# Replacements in an antibody Fv against 4-carboxymethyl-4-methylbutenolide mutase

The target is 4-carboxymethyl-4-methylbutenolide mutase from Pseudomonas reinekei.

Target sequence: MIRILYLLVKPESMSHEQFRKECVVHFQMSAGMPGLHKYEVRLVAGNPTDTHVPYLDVGRIDAIGECWFASEEQYQVYMESDIRKAWFEHGKYFIGQLKPFVTEELV

Starting Fv, numbered sequentially along each chain: VH: EVQLVQSGAEVKKPGASVKVSCKASGYTLTNYAIHWVRQAPGQGLEWIGYILPIVGVATYRRKFQGRVTMTADTSTSTVYMELSSLRSEDTAVYYCAREGDKGFAFAYWGQGTLVTVSS VL: DVQVTQSPSSLSASVGDRVTITCRSSQSHLNYYGIDDLSWYLHKPGKAPQLLIYEASNRASGVPDRFSGSGSGTDFTLTISSLQPEDFATYYCQQDLYGQNTFGQGTKVEIK

Predicted structure:
């Protein structure tokens, strides 16, 4: 299973309410996406405030997304699909900044 | 073969609206964004905005907010751009364009539609 | 608001000349996928624009190899290695940043 994690920052011109709505739309568009096994998106609700923890300062993150692909072959099906381009265009509309992480399962 | 065929030239008075159509063929309309670009006489290319037909959301350049509306009719494979409250400076050739298969640059263009706003 | 400035605004050249056009963006920004989403177009009066270069350096289908793009970050260049008669036109760069697109003001390449 290939898993890609995304940190999302909304556009400065977009309200949090509009950003929330667009996250739901983006999730709905992911249904039936060729090669995509699963998509999740979660809003960042806040940060733990334990003052004894040396937290990493990454600035504000508004949402966390995640894509699952069953195999490299399914990832290639997804990357080659025309409907993925429309999904990516919606991403450009409602995401101000994006940081992807390709992850490796350790345990 | 991908083709974008636009509606014919229009002459309008100031304060009116114009609606330009762009009929797509050779691909599935909902798979790609459609952009609108104009060129006024003696001026450069100016991006107006785009529509995402699969969900019907549009993004507009800030200067056109409130005057432009883009819509899509998937049953006829056609997108529309409507510009309201026309002014003489809106006289231009208006193009629809589709992104290429690779990247997001505009690989396919309509033939252009001349809109003349005369007082 | 991204500002995109081309240089020069116009130039005169002869067939066979090497032509260089620059495009400068006000923001050093990668697109949604970490790629410079900068493209170059050729435009002649009465015709639709023609895509030449996408993602800073990739030639579009059917574009002759005398056209090349380079650069990254804020500074980009279109080079025509040996100007041909059909290359006299106006050239535009375009940047896509967060779904907002901006064309440069254009560079007119004229016969000397």
């Amino acid at each position: 299973m290939i898993r890609i994690l995304y940190l999302l920052v909304k556009p400065e011109s977009m309200s949090h309410e509009q950003f929330r709505k667009e996250c739901v739309v983006h999730f709905q568009m992911s249904a039936g996406m060729p090669g995509l096994h699963k998509y999740e998106v979660r809003l960042v609700a806040g940060n733990p405030t334990d003052t004894h923890v040396p937290y990493l300062d990454v600035g504000r993150i508004d949402a966390i997304g995640e894509c699952w692909f069953a195999s490299e072959e399914q990832y290639q099906v997804y990357m080659e699909s025309d409907i993925r381009k429309a999904w990516f265009e919606h991403g450009k509309y409602f995401i101000g900044q994006l940081k992807p992480f390709v992850t490796e399962e350790l345990v | 073969e991908v083709q974008l065929v636009q509606s014919g030239a229009e002459v309008k008075k100031p304060g009116a609206s114009v609606k330009v159509s762009c009929k797509a063929s050779g691909y599935t309309l909902t798979n790609y964004a459609i952009h609108w670009v104009r060129q006024a006489p003696g001026q450069g290319l100016e991006w107006i905005g785009y529509i995402l037909p699969i969900v019907g959301v549009a993004t507009y350049r800030r200067k056109f907010q409130g005057r432009v509306t883009m819509t899509a009719d998937t049953s006829t494979s056609t997108v529309y751009m409507e510009l309201s409250s026309l002014r003489s400076e809106d006289t231009a050739v208006y193009y629809c364009a589709r992104e290429g298969d690779k990247g997001f640059a505009f690989a396919y263009w309509g033939q252009g539609t001349l809109v003349t706003v005369s007082s | 608001d991204v500002q995109v400035t081309q240089s020069p605004s116009s130039l005169s050249a002869s067939v066979g000349d090497r032509v260089t056009i620059t495009c400068r963006s006000s923001q050093s920004h990668l697109n949604y996928y970490g790629i410079d989403d900068l493209s170059w177009y050729l435009h002649k009066p009465g015709k639709a624009p023609q895509l030449l270069i996408y993602e800073a350096s990739n030639r579009a289908s059917g574009v002759p190899d005398r056209f090349s793009g380079s650069g990254s970050g804020t500074d980009f260049t279109l080079t025509i290695s040996s100007l041909q008669p059909e290359d006299f036109a106006t050239y535009y760069c375009q940047q896509d940043l967060y779904g907002q697109n901006t064309f440069g003001q254009g560079t007119k390449v004229e016969i000397k």

All structures and binding changes described here are computational predictions, not measurements.

## Heavy asparagine 31 to aspartate

Heavy Asn31, changed here to aspartate, rests against target Asp82. The replacement is expected to weaken the complex and is not retained. The mutant cannot be placed reliably on the target, but repulsion between the two carboxylates is a plausible cause.

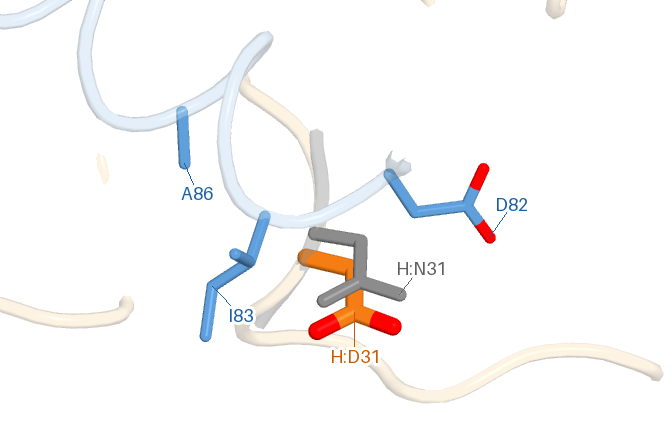
Heavy asparagine 31 to aspartate, with the old side chain gray, the new one orange, and target Asp82, Ile83 and Ala86 blue. Each close-up shows one of several predicted models, with close polar atoms joined by dashes; the text follows the consensus of the predictions, so the two can differ.

## Heavy aspartate 101 to serine

Serine replaces heavy Asp101, which only grazes target Lys85. According to the prediction, this mutant binds better, and it becomes the parent sequence. Serine brushes target Asp82, Arg84 and Lys85. Such light contacts explain little; the benefit may come from removing negative charge near target Asp82.

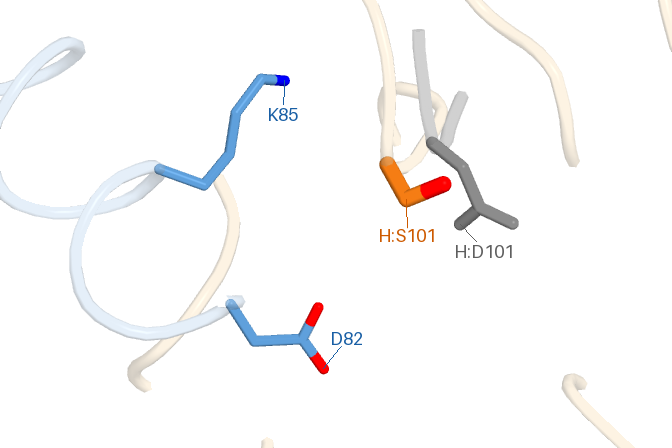
Heavy aspartate 101 to serine, with target Asp82 and Lys85.

## Heavy asparagine 31 to glutamate

Heavy Asn31, which now touches target Asp82 and shares a backbone hydrogen bond with target Ala86, becomes glutamate. Predicted binding is greatly weakened relative to the parent sequence, which is kept. No dependable pose emerges. Both acids fare poorly here, consistent with repulsion from target Asp82.

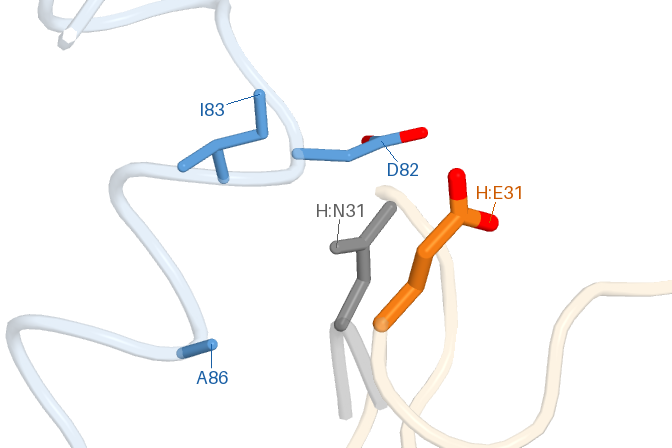
Heavy asparagine 31 to glutamate, with target Asp82, Ile83 and Ala86.

## Light tyrosine 32 to aspartate

Aspartate replaces light Tyr32, which lies against target Lys92 and hydrogen-bonds to its backbone. The effect is to reduce modelled binding sharply, and the mutant is discarded. Its pose is uncertain, but a short, charged side chain probably suits neither the backbone carbonyls nor the nonpolar groups nearby.

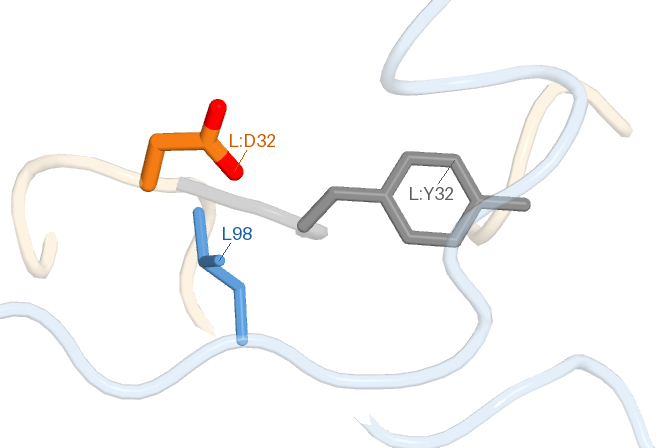
Light tyrosine 32 to aspartate, with target Leu98 and the old binder overlaid on the new pose.

## Heavy valine 57 to leucine

Heavy Val57, in contact with target Tyr93, becomes leucine. The mutant is predicted to be about as able to bind as the parent sequence, which stays. Leucine meets the same tyrosine, so its extra carbon apparently adds little, while contacts elsewhere are both gained and lost.

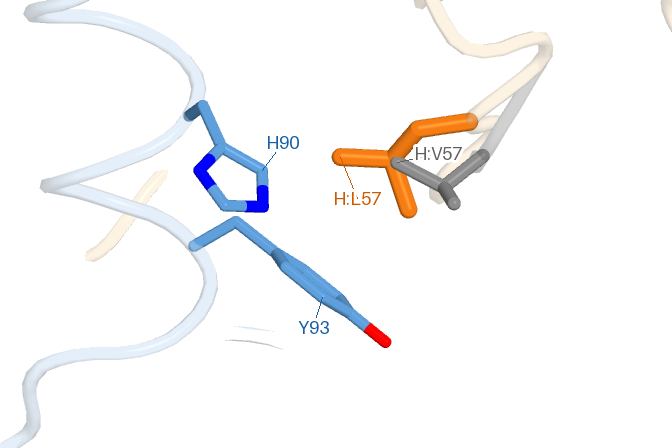
Heavy valine 57 to leucine, with target His90 and Tyr93.

## Heavy glutamate 99 to tyrosine

Tyrosine replaces heavy Glu99, which forms a salt bridge with target Lys85 but sits near the like-charged target Glu89. Applied to the parent sequence, this disfavors computed binding and is not adopted. The ring reaches target Tyr93, the pose shifts, and heavy Tyr32 loses its hold on target Asp82. Accommodating the bulky ring may cost more than relieving the repulsion gains.

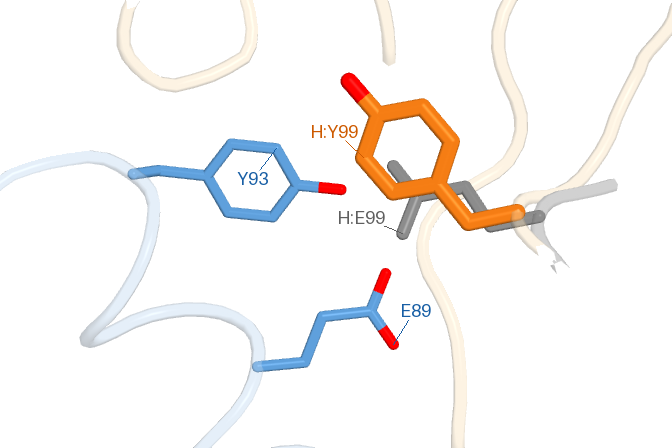
Heavy glutamate 99 to tyrosine, with target Glu89 and Tyr93 and the old binder overlaid on the new pose.

## Heavy threonine 30 to leucine

Heavy Thr30, in marginal contact with target Ala86, becomes leucine. The replacement is expected to weaken the complex and is dropped. Leucine finds no stable partner, and backbone hydrogen bonds from heavy Asn31 to target Ala86 and heavy Gly100 to target Lys85 disappear, suggesting an indirect effect on loop placement.

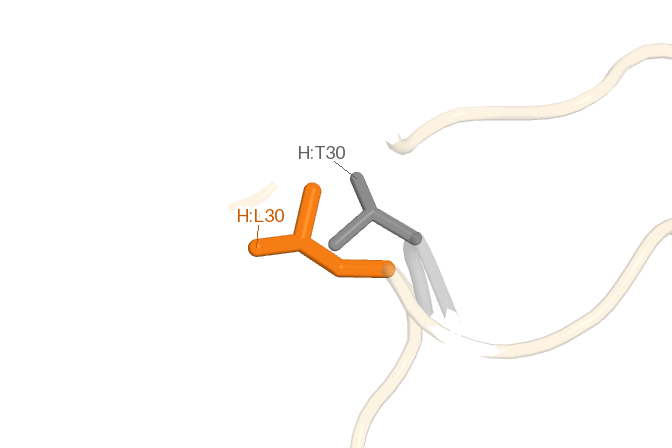
Heavy threonine 30 to leucine, with no target residue near enough to draw.

## Light tyrosine 32 to glutamine

Glutamine replaces light Tyr32, the packing and hydrogen-bonding partner of target Lys92. According to the prediction, the mutant binds much like the parent sequence, which is kept. Glutamine preserves both interactions and adds a hydrogen bond to the backbone of target Ile95. Being neutral and longer may explain why it is tolerated where aspartate is not.

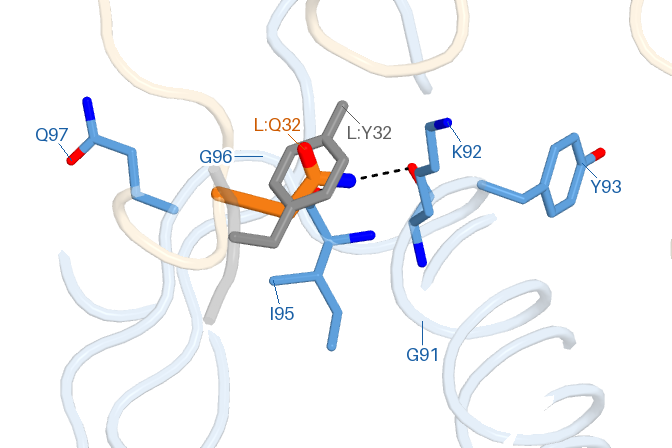
Light tyrosine 32 to glutamine, with target Gly91, Lys92, Tyr93, Ile95, Gly96 and Gln97.

## Heavy threonine 59 to phenylalanine

Heavy Thr59, which just reaches target Tyr93, becomes phenylalanine. Computed binding is weakened, so the parent sequence stands. The ring settles against that tyrosine, but heavy Asn31 loses its backbone bond to target Ala86, and heavy Tyr32 its packing against target Asp82. Added bulk on one side may loosen the other.

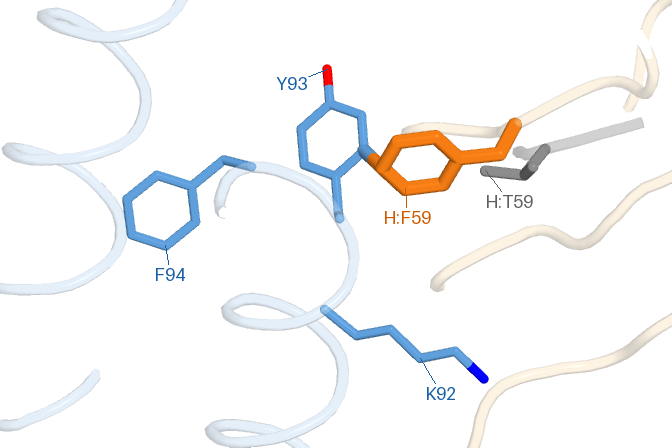
Heavy threonine 59 to phenylalanine, with target Lys92, Tyr93 and Phe94.

## Heavy valine 57 to tyrosine

Tyrosine replaces heavy Val57, whose only partner is target Tyr93. This boosts predicted binding, and the mutant becomes the parent sequence. Heavy Tyr57 hydrogen-bonds to target Glu22 and lies against target Glu22, Val25, His90 and Tyr93. Its reach and hydroxyl group, which leucine lacks, probably account for the gain.

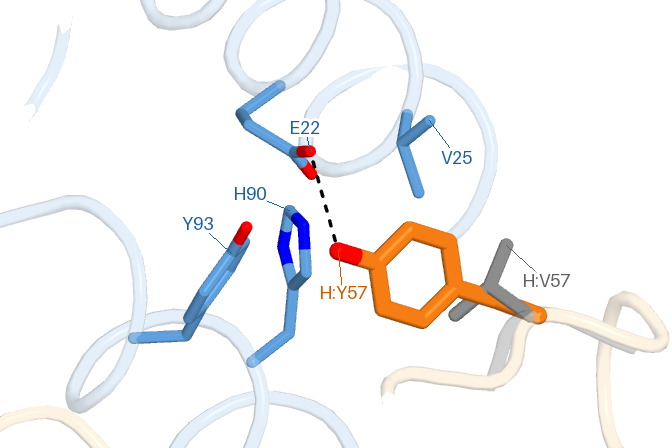
Heavy valine 57 to tyrosine, with target Glu22, Val25, His90 and Tyr93 and the old binder overlaid on the new pose.

## Heavy isoleucine 34 to methionine, valine 55 to alanine and tyrosine 57 to isoleucine

Before these three replacements, heavy Ile34 has no consistent target contact, heavy Val55 touches target Met29, and heavy Tyr57 spans target Glu22, Val25, His90 and Tyr93. The mutant is predicted to be less able to bind and is set aside. Heavy Met34 still lacks a partner, heavy Ala55 meets target Met29 and His90, and heavy Ile57 keeps only target Tyr93. Losing the tyrosine's contacts may matter, but the three effects cannot be separated.

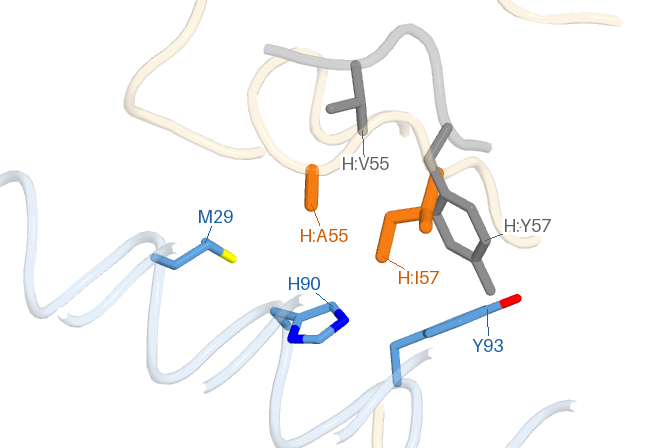
Heavy tyrosine 57 to isoleucine and valine 55 to alanine, with target Met29, His90 and Tyr93 and the old binder overlaid on the new pose.

## Heavy tyrosine 50 to asparagine

Heavy Tyr50, which leans on target Glu89, becomes asparagine. Applied to the parent sequence, the replacement is roughly neutral for modelled binding and is not carried forward. Asparagine hydrogen-bonds to the same glutamate, perhaps offsetting the lost ring contact.

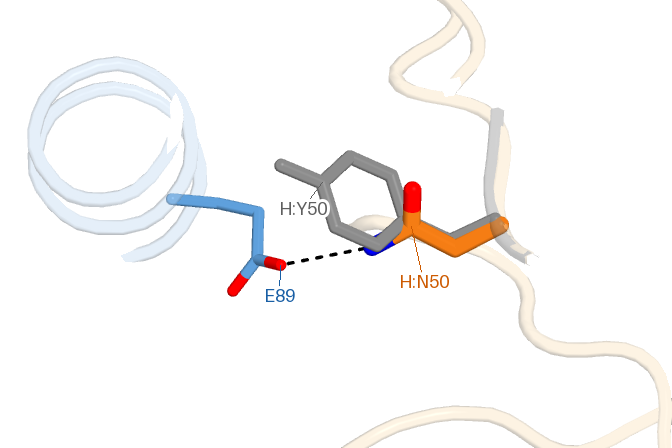
Heavy tyrosine 50 to asparagine, with target Glu89 and the old binder overlaid on the new pose.

## Heavy tyrosine 57 to valine, heavy glutamate 99 to valine and light tyrosine 32 to phenylalanine

This mutant replaces heavy Tyr57, with its broad packing and bond to target Glu22; heavy Glu99, paired with target Lys85 beside target Glu89; and light Tyr32, now against target Gly91, Lys92, Ile95 and Leu98. Together the replacements are expected to strengthen the complex, and all enter the parent sequence.

Heavy Val57 touches only target Val25, and light Phe32 loses target Ile95. Heavy Val99 contacts target Glu89, which gains hydrogen bonds from heavy His35 and the heavy Ala33 backbone. Removing repulsion without tyrosine's bulk is a plausible explanation, although this mutant alone cannot assign credit.

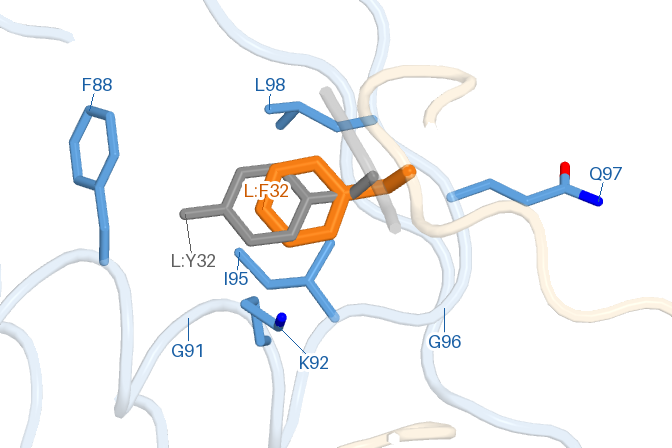
Light tyrosine 32 to phenylalanine, with target Phe88, Gly91, Lys92 and Ile95 through Leu98.

## Heavy leucine 52 to threonine

Threonine replaces heavy Leu52, which sits against target Met29 and His90. The effect is a large drop in predicted binding, and the parent sequence is kept. Threonine retains only target Met29, while heavy Ile54 loses target Met29 and Ile83. The shorter, more polar side chain probably undermines a shared hydrophobic patch.

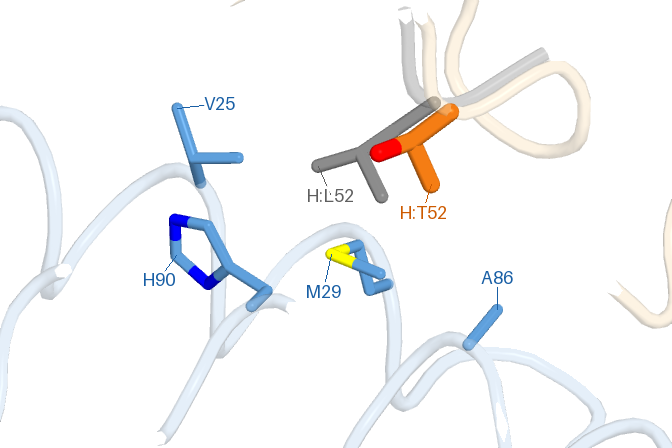
Heavy leucine 52 to threonine, with target Val25, Met29, Ala86 and His90.

## Light phenylalanine 32 to tyrosine

Light Phe32, touching target Gly91, Lys92 and Leu98, returns to tyrosine. The mutant is predicted to be slightly better able to bind and is retained. Contact with target Ile95 is restored and heavy Val99 gains target Lys85, either of which could explain the small difference.

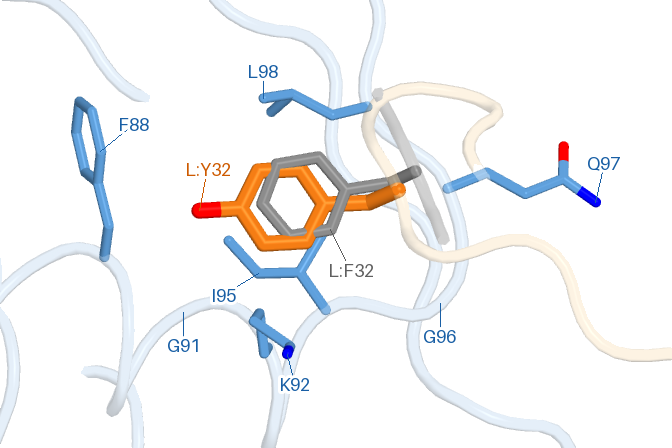
Light phenylalanine 32 to tyrosine, with target Phe88, Gly91, Lys92 and Ile95 through Leu98.

## Heavy glutamate 99 to valine with aspartate 101 to serine

Best design overall: VH: EVQLVQSGAEVKKPGASVKVSCKASGYTLTNYAIHWVRQAPGQGLEWIGYILPIVGVATYRRKFQGRVTMTADTSTSTVYMELSSLRSEDTAVYYCARVGSKGFAFAYWGQGTLVTVSS VL: DVQVTQSPSSLSASVGDRVTITCRSSQSHLNYYGIDDLSWYLHKPGKAPQLLIYEASNRASGVPDRFSGSGSGTDFTLTISSLQPEDFATYYCQQDLYGQNTFGQGTKVEIK

This design is predicted to bind far better than the start, with moderate confidence in its interface. Only heavy Val99 and Ser101 differ from the starting sequence. Because heavy 57 and light 32 have reverted, the gain over the serine-only mutant can be traced to heavy Val99.

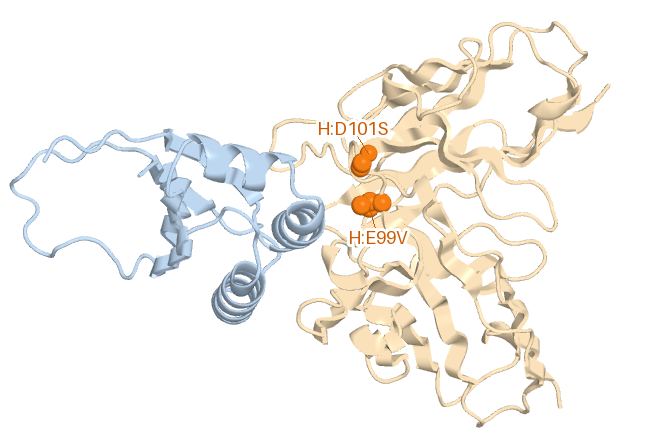
The final complex, with the target pale blue, the binder pale orange and side chains that differ from the start as orange spheres.

The predictions favor a binder that grips the target helix from Asp82 to Tyr93 without crowding its acids with negative charge. That means compact, neutral residues at heavy 99 and 101, and asparagine rather than an acid at heavy 31. Target Lys85 is held by the backbone of heavy Gly100, Ser101 and Gly103, target Glu89 by heavy Ala33 and His35, and the helix face by the ring of heavy Phe104. Acids do fit at light 37 and 96, opposite target Lys92.

The predictions also favor aliphatic residues at heavy 52, 54 and 55 around target Met29, especially leucine at heavy 52. Light 32 suits a long, uncharged side chain, with tyrosine slightly ahead of phenylalanine. Tyrosine helps at heavy 57 but is untested alongside heavy Val99. The replacements predicted to cost most are glutamate at heavy 31, aspartate at light 32 and threonine at heavy 52; bulkier residues at heavy 30, 59 and 99 are also disfavored.